Redesigning a nanobody against AbiEi

The target is the abortive infection protein AbiEi from Bifidobacterium longum, possibly a single domain of it.

Target sequence: MRKVADNRFAIGLASAITMFGHTVRVYDLERTICDLFRSRSTVDPQDLQSAFQNYMRSAHTDLVKLMNYAHEFRLVNVMRPYLEAVMPA

Starting nanobody, numbered sequentially along the chain: QVQLVETGGGLVQPGGSLKLSCAASGSTSRISFMGWYRQAPGKQRELVATMFKKYPITSEDSVKGRFTISRDNAKNTVYLQMNSLKPEDTAVYYCNAILDTDDDLSYWGQGTQVTVSS

Folding the sequences together gives this model.
């Protein structure tokens, strides 16, 4: 039986250059947030909340990218209360 | 149980404007996010803008302040105002609604073609 490839593995995959000029593959910040939510059952809820709040306060927030990944991972409604908590009244 | 109907697509010259409309009907009270994706030929579908409650979510990079999403709650309708259109904006634009469910149940419209060409 051929295993179906998980085409979501590459979501958020980017490249970085080491101090020796070699290219390595790393996940972007938005994918990292999604991975935390994917493993939320093994993560302290306060740490999850703090990670999300820190992301939202950063200068590099890309909400469209984050929501696009969340949709692919079916995390939109999981993230919804965290997003609601940081949005202005 | 939600139906989405897009209107407003078409052919426009570079620099032109279009306003897309998406009207939702059916069991609309559970909609938590409602907005627009686009898919250009050979590309993956990407989120353009979505409404979360009263908060628009748009990317400055993808639209550089050219696109504005808005919502008329009385009509269960979201709009995408697209200004300063460029050939790179050519795509099928899909309305999407995500319901407040554990599995992110979502519905898609049929899509409306936007073509930006001289």
């Amino acid at each position: 039986m051929r295993k179906v490839a998980d085409n979501r593995f590459a979501i958020g995959l980017a490249s970085a250059i080491t101090m020796f000029g070699h290219t390595v593959r790393v996940y972007d910040l938005e994918r990292t947030i999604c991975d935390l939510f994917r493993s939320r059952s093994t993560v302290d809820p306060q740490d999850l909340q703090s990670a999300f709040q820190n992301y939202m306060r950063s200068a590099h927030t890309d909400l469209v990218k984050l929501m696009n990944y969340a949709h692919e991972f079916r995390l939109v409604n999981v993230m919804r209360p965290y997003l609601e908590a940081v949005m202005p009244a | 149980q939600v139906q989405l109907v897009e209107t407003g697509g078409g052919l426009v010259q570079p620099g032109g404007s279009l306003k897309l409309s998406c009207a939702a009907s059916g069991s609309t009270s559970r909609i938590s996010f409602m907005g627009w994706y686009r898919q250009a030929p050979g590309k993956q579908r990407e989120l353009v803008a979505t409404m979360f409650k009263k908060y628009p979510i748009t990317s400055e990079d993808s639209v550089k302040g050219r696109f504005t999403i808005s919502r008329d709650n009385a009509k269960n309708t979201v709009y995408l105002q697209m200004n300063s259109l460029k050939p790179e904006d050519t795509a099928v634009y899909y309305c999407n609604a995500i319901l407040d469910t554990d599995d992110d149940l979502s519905y898609w419209g049929q899509g409306t073609q936007v073509t930006v060409s001289s």

All structures and binding effects here come from scored predictions of the complex, not from measurements.

Round 1. D104L changes a CDR3 aspartate that rests against the target's R74 and V76 and hydrogen-bonds to the backbone of L75, V76 and N77, as well as to the N77 side chain. Predicted binding is much weaker, and the starting design remains the reference. The variant has no reliable placement on the target. Leucine is about the size of aspartate but has no side-chain oxygens, so the likely cause is the loss of hydrogen bonds that anchor CDR3 to this loop.

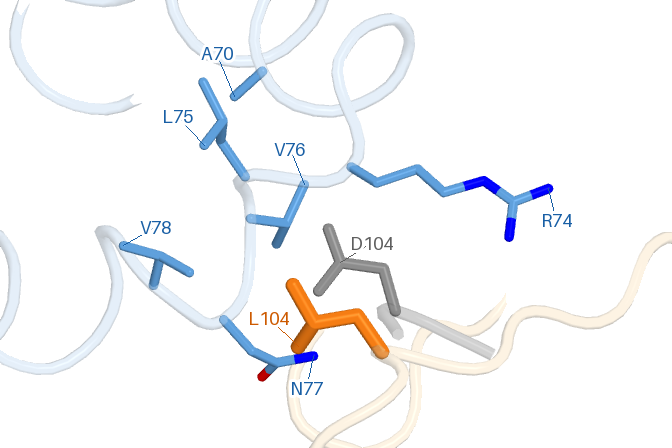
D104L laid onto the earlier pose, with the old side chain gray, the new one orange and target residues, including R74 to N77, blue. Throughout, dashed lines are the polar contacts of just the one model drawn; the text goes by what most predictions agree on, which may be fewer bonds.

Round 2. P56V replaces a CDR2 proline that has no consistent contact with the target. The modelled interaction gets stronger, and this variant becomes the reference. V56 only grazes the target's M87, but its neighbors adjust: F52 gains contact with the target's M87, K54 with A89 and Y55 with E84. Meanwhile F33 loses the target's L83, and Y55 loses its hydrogen bond to the P88 backbone. Removing the proline's constraint probably lets CDR2 settle into a better fit.

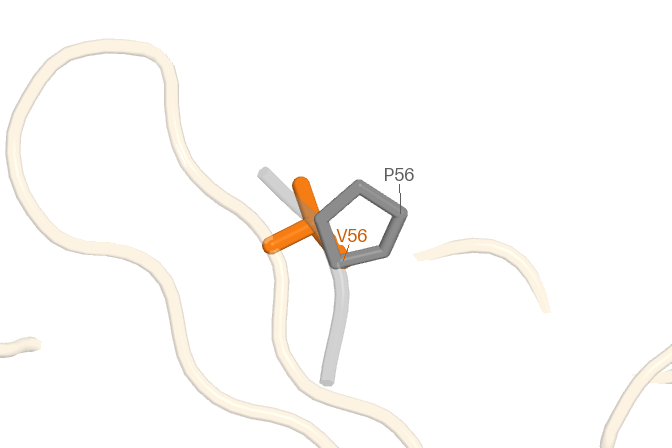
P56V, with no target residue close enough to be drawn.

Round 3. F33L alters the CDR1 phenylalanine lying against the target's M67, V76 and R80. By the score it is far inferior, and we discard it. No dependable pose emerges. Leucine is still hydrophobic, but it presumably lacks the reach and flat face needed to span those side chains.

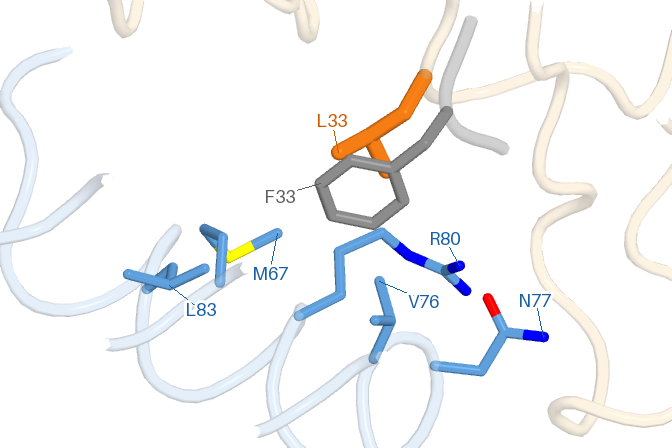
F33L beside target residues M67, V76, N77, R80 and L83.

Round 4. D103Y changes a CDR3 aspartate that just brushes the target's R74. This is expected to hurt, so the reference stands. The tyrosine likewise only skims R74, while the binder's S106 gains a hydrogen bond to the target's H71. The contacts do not explain the decline, though losing a negative charge near an arginine may contribute.

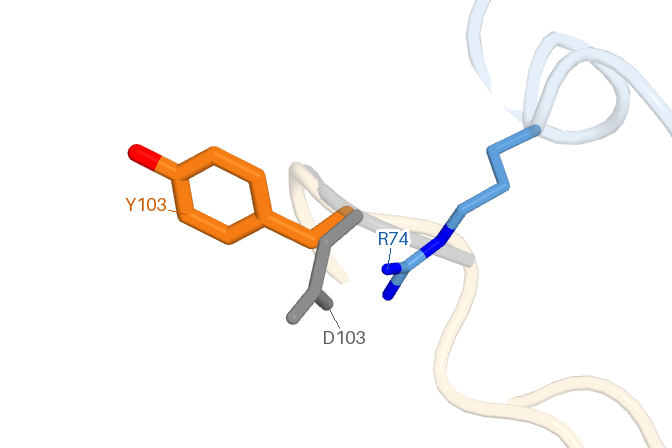
D103Y beside the target's R74.

Round 5. I57V+D104Y shortens a CDR2 isoleucine touching the target's L63, V64 and M67, and replaces the aspartate bonded to its L75 to N77 stretch. The pair is predicted to diminish binding sharply and is dropped. The nanobody docks differently, with V57 against the target's T61 and Y104 against M67, R80 and L83. Losing the aspartate anchor would fit round 1, but the two changes cannot be separated here.

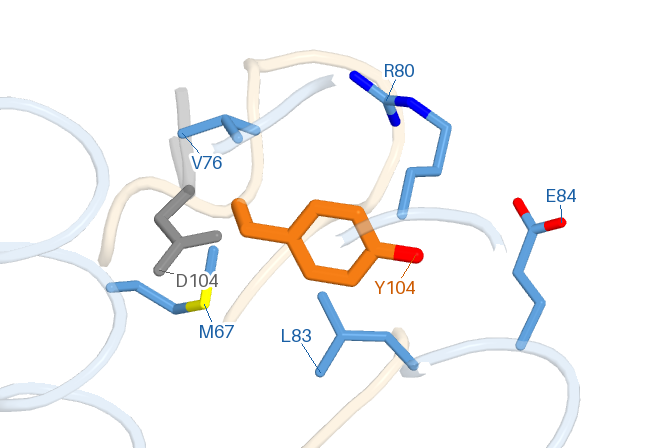
D104Y with the old binder laid onto the new pose, near target residues M67, V76, R80, L83 and E84.

Round 6. S32E+D100E changes a CDR1 serine hydrogen-bonded to the target's N77 and a CDR3 aspartate salt-bridged to its R80. The modelled interaction gets weaker, and neither change is kept. E32 takes over the bridge to R80, leaving E100 only faintly touching N77. Gains elsewhere, including a salt bridge from the binder's R45 to the target's E72, do not compensate. The shorter original pair probably fits better, serving both N77 and R80.

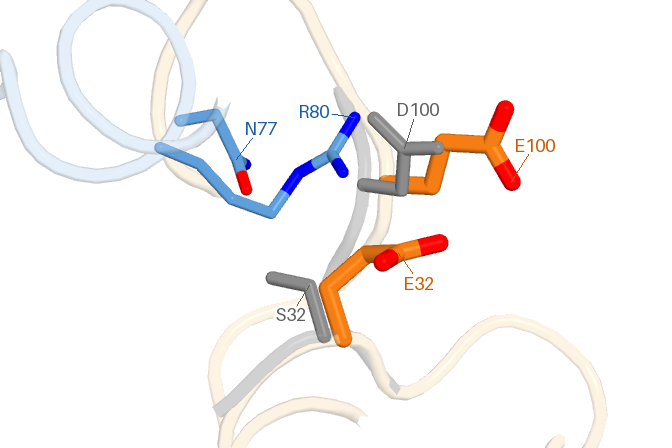
S32E+D100E beside target residues N77 and R80.

Round 7. S32M changes that serine alone, at its hydrogen bond to the target's N77. Predicted binding is far weaker, so the serine stays. The model cannot place this variant with confidence. Methionine removes the hydroxyl and adds length, which suggests that this spot prefers a small polar side chain.

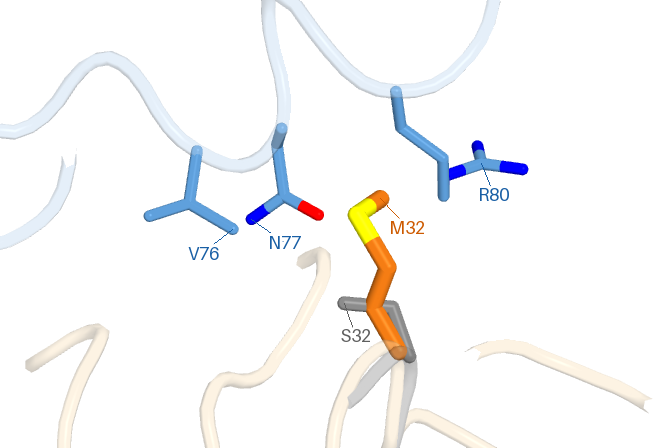
S32M laid onto the earlier pose, near target residues V76, N77 and R80.

Round 8. F52S+K54T changes two CDR2 residues: the phenylalanine covering the target's R80, L83, E84 and M87, and the lysine touching its A89. The combination is expected to hurt badly and is set aside. It yields no trustworthy docking. Both side chains shrink, perhaps giving up contact that nothing replaces, but we cannot assign the loss to either one.

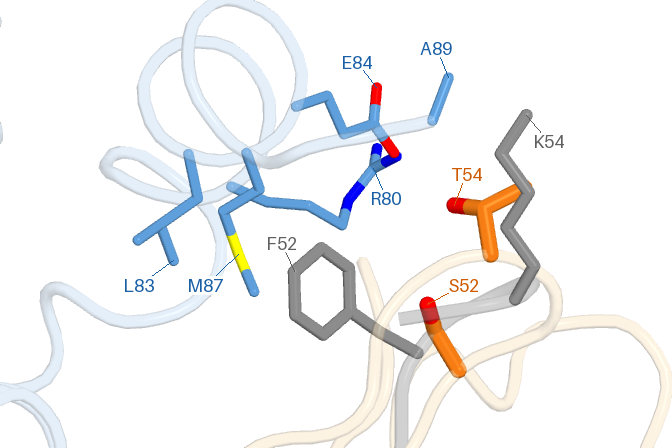
F52S+K54T laid onto the earlier pose, near target residues R80, L83, E84, M87 and A89.

Round 9. I98L swaps in an isomer for the CDR3 isoleucine that contacts the target's H71 and V76. The variant is inferior by the score, leaving the reference unchanged. L98 keeps V76 but loses H71, and the binder's F52 slips off the target's L83. Since the size is the same, isoleucine's branching near the backbone probably gives the better fit.

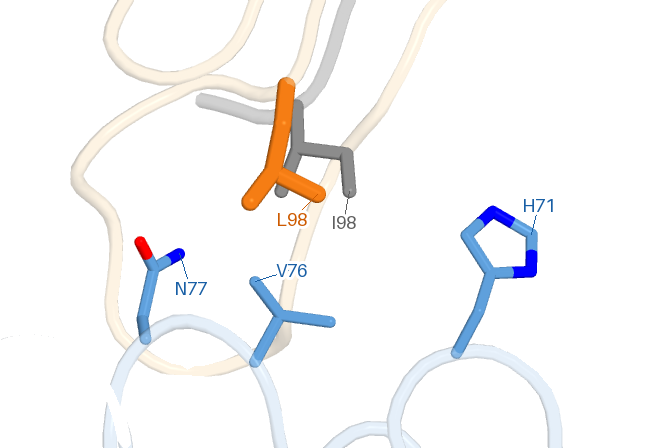
I98L beside target residues H71, V76 and N77.

Round 10. F33L+I98W changes the phenylalanine against the target's M67, V76 and R80 together with the isoleucine against H71 and V76. The modelled interaction gets much weaker, and we keep neither. Its docking geometry is unresolved. F33L did as much alone in round 3, so we learn only that a larger residue at 98 does not rescue it.

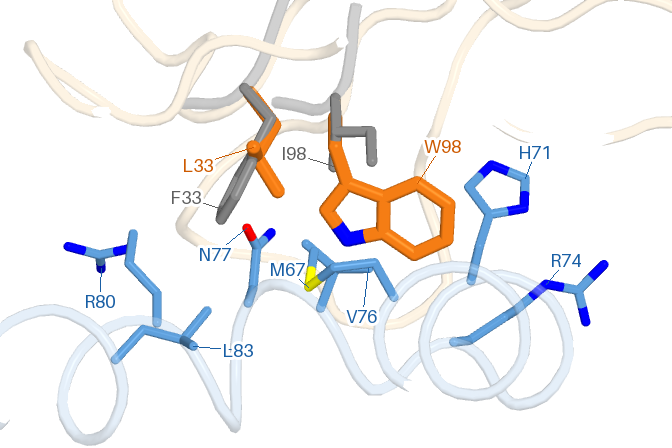
F33L+I98W near target residues M67, H71, R74, V76, R80 and L83.

Round 11. K53R+T58I changes two CDR2 residues. The lysine forms a salt bridge with the target's E84 while sitting near the like-charged R80, and the threonine lightly touches the target's V64. Together they are predicted to boost binding, and both enter the reference. R53 keeps the lysine's contacts, and I58 still only grazes V64, so the contacts offer no clear explanation. Arginine may pair better with glutamate, or isoleucine may suit the nonpolar surroundings, but neither is tested alone.

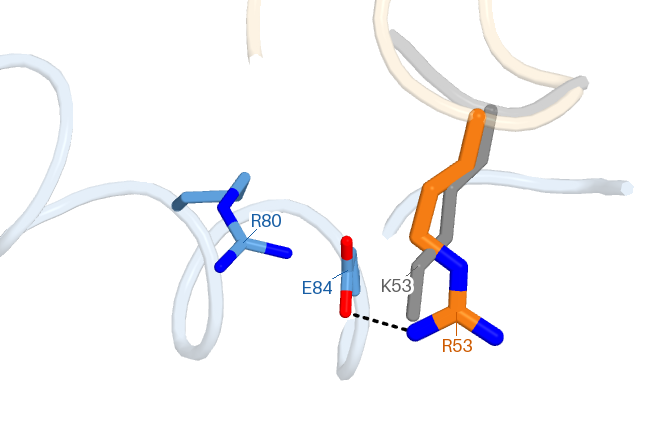
K53R beside target residues R80 and E84.

Round 12. S32G+D100Y replaces the serine bonded to the target's N77 and the aspartate paired with its R80. This pair is far inferior by the score and goes no further. No convincing complex is predicted. Glycine has no hydroxyl and tyrosine no charge, so the simultaneous loss of both polar links is a plausible cause.

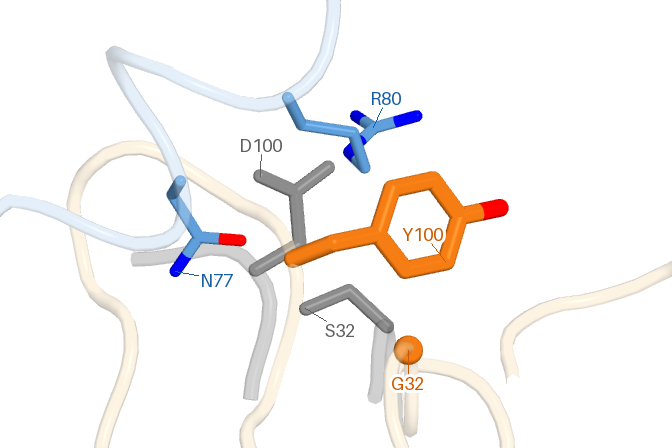
S32G+D100Y laid onto the earlier pose, near target residues N77 and R80.

Round 13. F52D+R53S changes the phenylalanine over the target's R80, L83, E84 and M87, along with the arginine bridged to E84. Predicted binding is much weaker, and the round 11 reference holds. The nanobody's position becomes uncertain. The pair removes a positive charge and adds a negative one near E84, which could turn attraction into repulsion, although the separate effects are unknown.

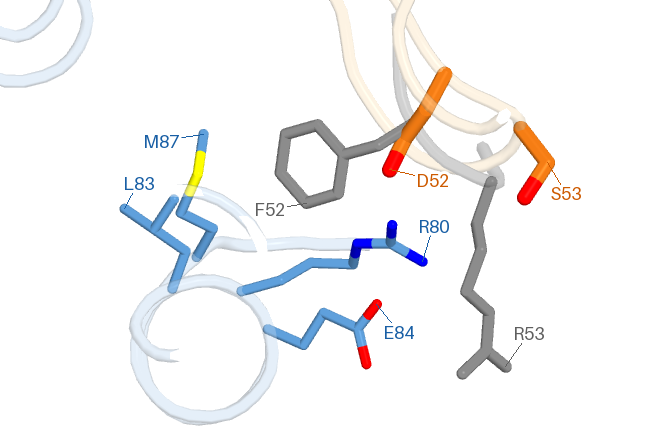
F52D+R53S beside target residues R80, L83, E84 and M87.

Round 14. Y55Q replaces the CDR2 tyrosine lying along the target's E84, M87, P88 and A89. It is predicted to diminish binding and is not adopted. Q55 retains only M87 and P88. The binder's K54 also loses the target's A89, and its N96 and I98 lose H71. With the rest of this loop unchanged, glutamine seems to give up contact without gaining any in return.

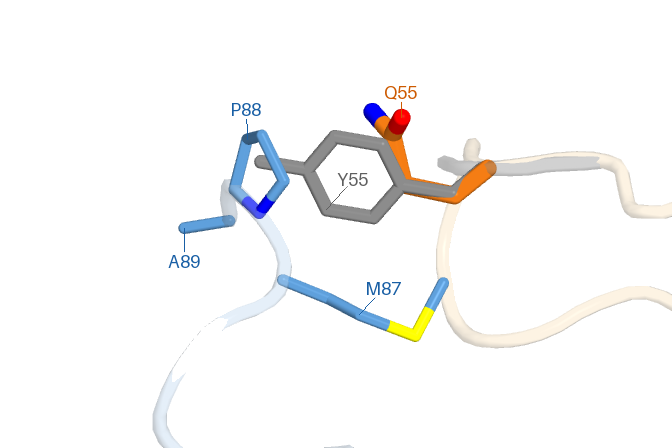
Y55Q with the old binder laid onto the new pose, near target residues M87, P88 and A89.

Round 15. D103E+D104Y changes adjacent CDR3 aspartates. D103 now makes a backbone hydrogen bond with the target's R74, and D104 holds its L75 to N77 stretch. The modelled interaction gets far weaker, so both aspartates stay. The pose shifts, with E103 touching and backbone-bonding to the target's H71, and Y104 again meeting M67, R80 and L83. The resemblance to round 5 points to D104Y, although it is never tried alone.

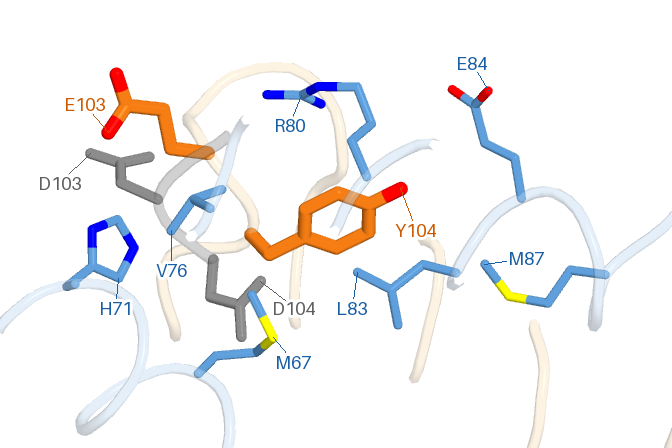
D103E+D104Y with the old binder laid onto the new pose, near target residues M67, H71, R80 and L83.

Round 16. F52T+Y55G replaces two CDR2 aromatics: the phenylalanine against the target's R80, L83, E84 and M87, and the tyrosine against E84, M87, P88 and A89. Predicted binding is stronger, and this becomes the reference. T52 touches R80 and E84 and hydrogen-bonds to E84, while G55 only brushes A89. The binder's K54 and V56 now reach E84, and S32 reaches R80. Its framework residues give up some contact, Y37 with the target's H71 and L47 with M67 and N68. Smaller side chains and a flexible glycine may let CDR2 reseat around E84. Given rounds 8, 13 and 14, the benefit may depend on this particular pairing.

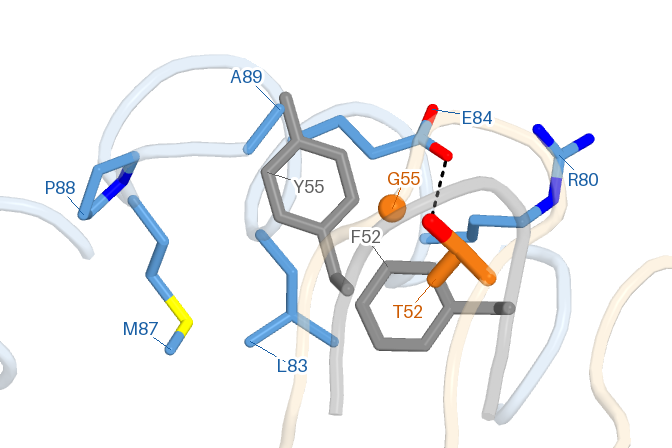
F52T+Y55G near target residues R80, L83, E84, M87, P88 and A89.

The best design overall is that of round 16, carrying F52T+K53R+Y55G+P56V+T58I, all in CDR2. It is far superior to the start by the score, and its interface is predicted with confidence.

Final sequence: QVQLVETGGGLVQPGGSLKLSCAASGSTSRISFMGWYRQAPGKQRELVATMTRKGVIISEDSVKGRFTISRDNAKNTVYLQMNSLKPEDTAVYYCNAILDTDDDLSYWGQGTQVTVSS

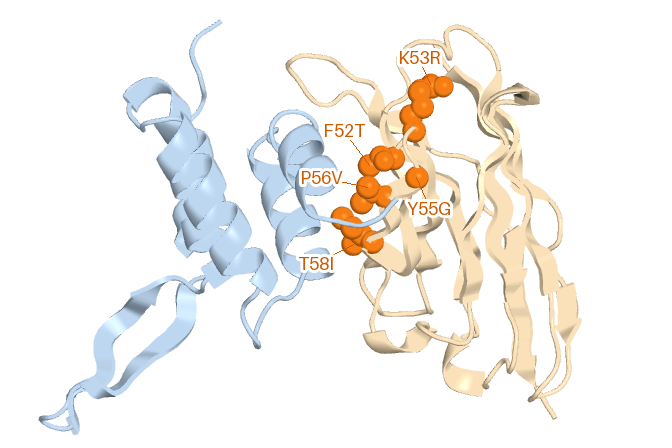
The whole final complex, with the target pale blue, the binder pale orange and side chains that differ from the start as orange spheres.

The predictions favor a binder that holds the target's R74 to N77 loop with short polar groups: aspartate at 104 for the loop's backbone and N77, and serine at 32 for N77, supported by the backbone of L99. Aspartate at 100 pairs with the target's R80, and aspartate is also preferred to tyrosine at 103. Beside these, the models favor phenylalanine at 33 across the target's M67, V76 and R80, and isoleucine at 98 against V76.

CDR2 has the most room for change. In the final model, the binder's T52, K54 and V56 gather around the target's E84, with threonine supplying a hydrogen bond and G55 perhaps allowing the fit. I58 now covers the hydrophobic patch of L63, V64, M67 and L83, much of which I57 touched earlier, and framework L47 meets V64. The predictions argue against hydrophobic or bulky replacements at 32 and 104, leucine at 33 or 98, and changes that make CDR2 more negative near the target's E84.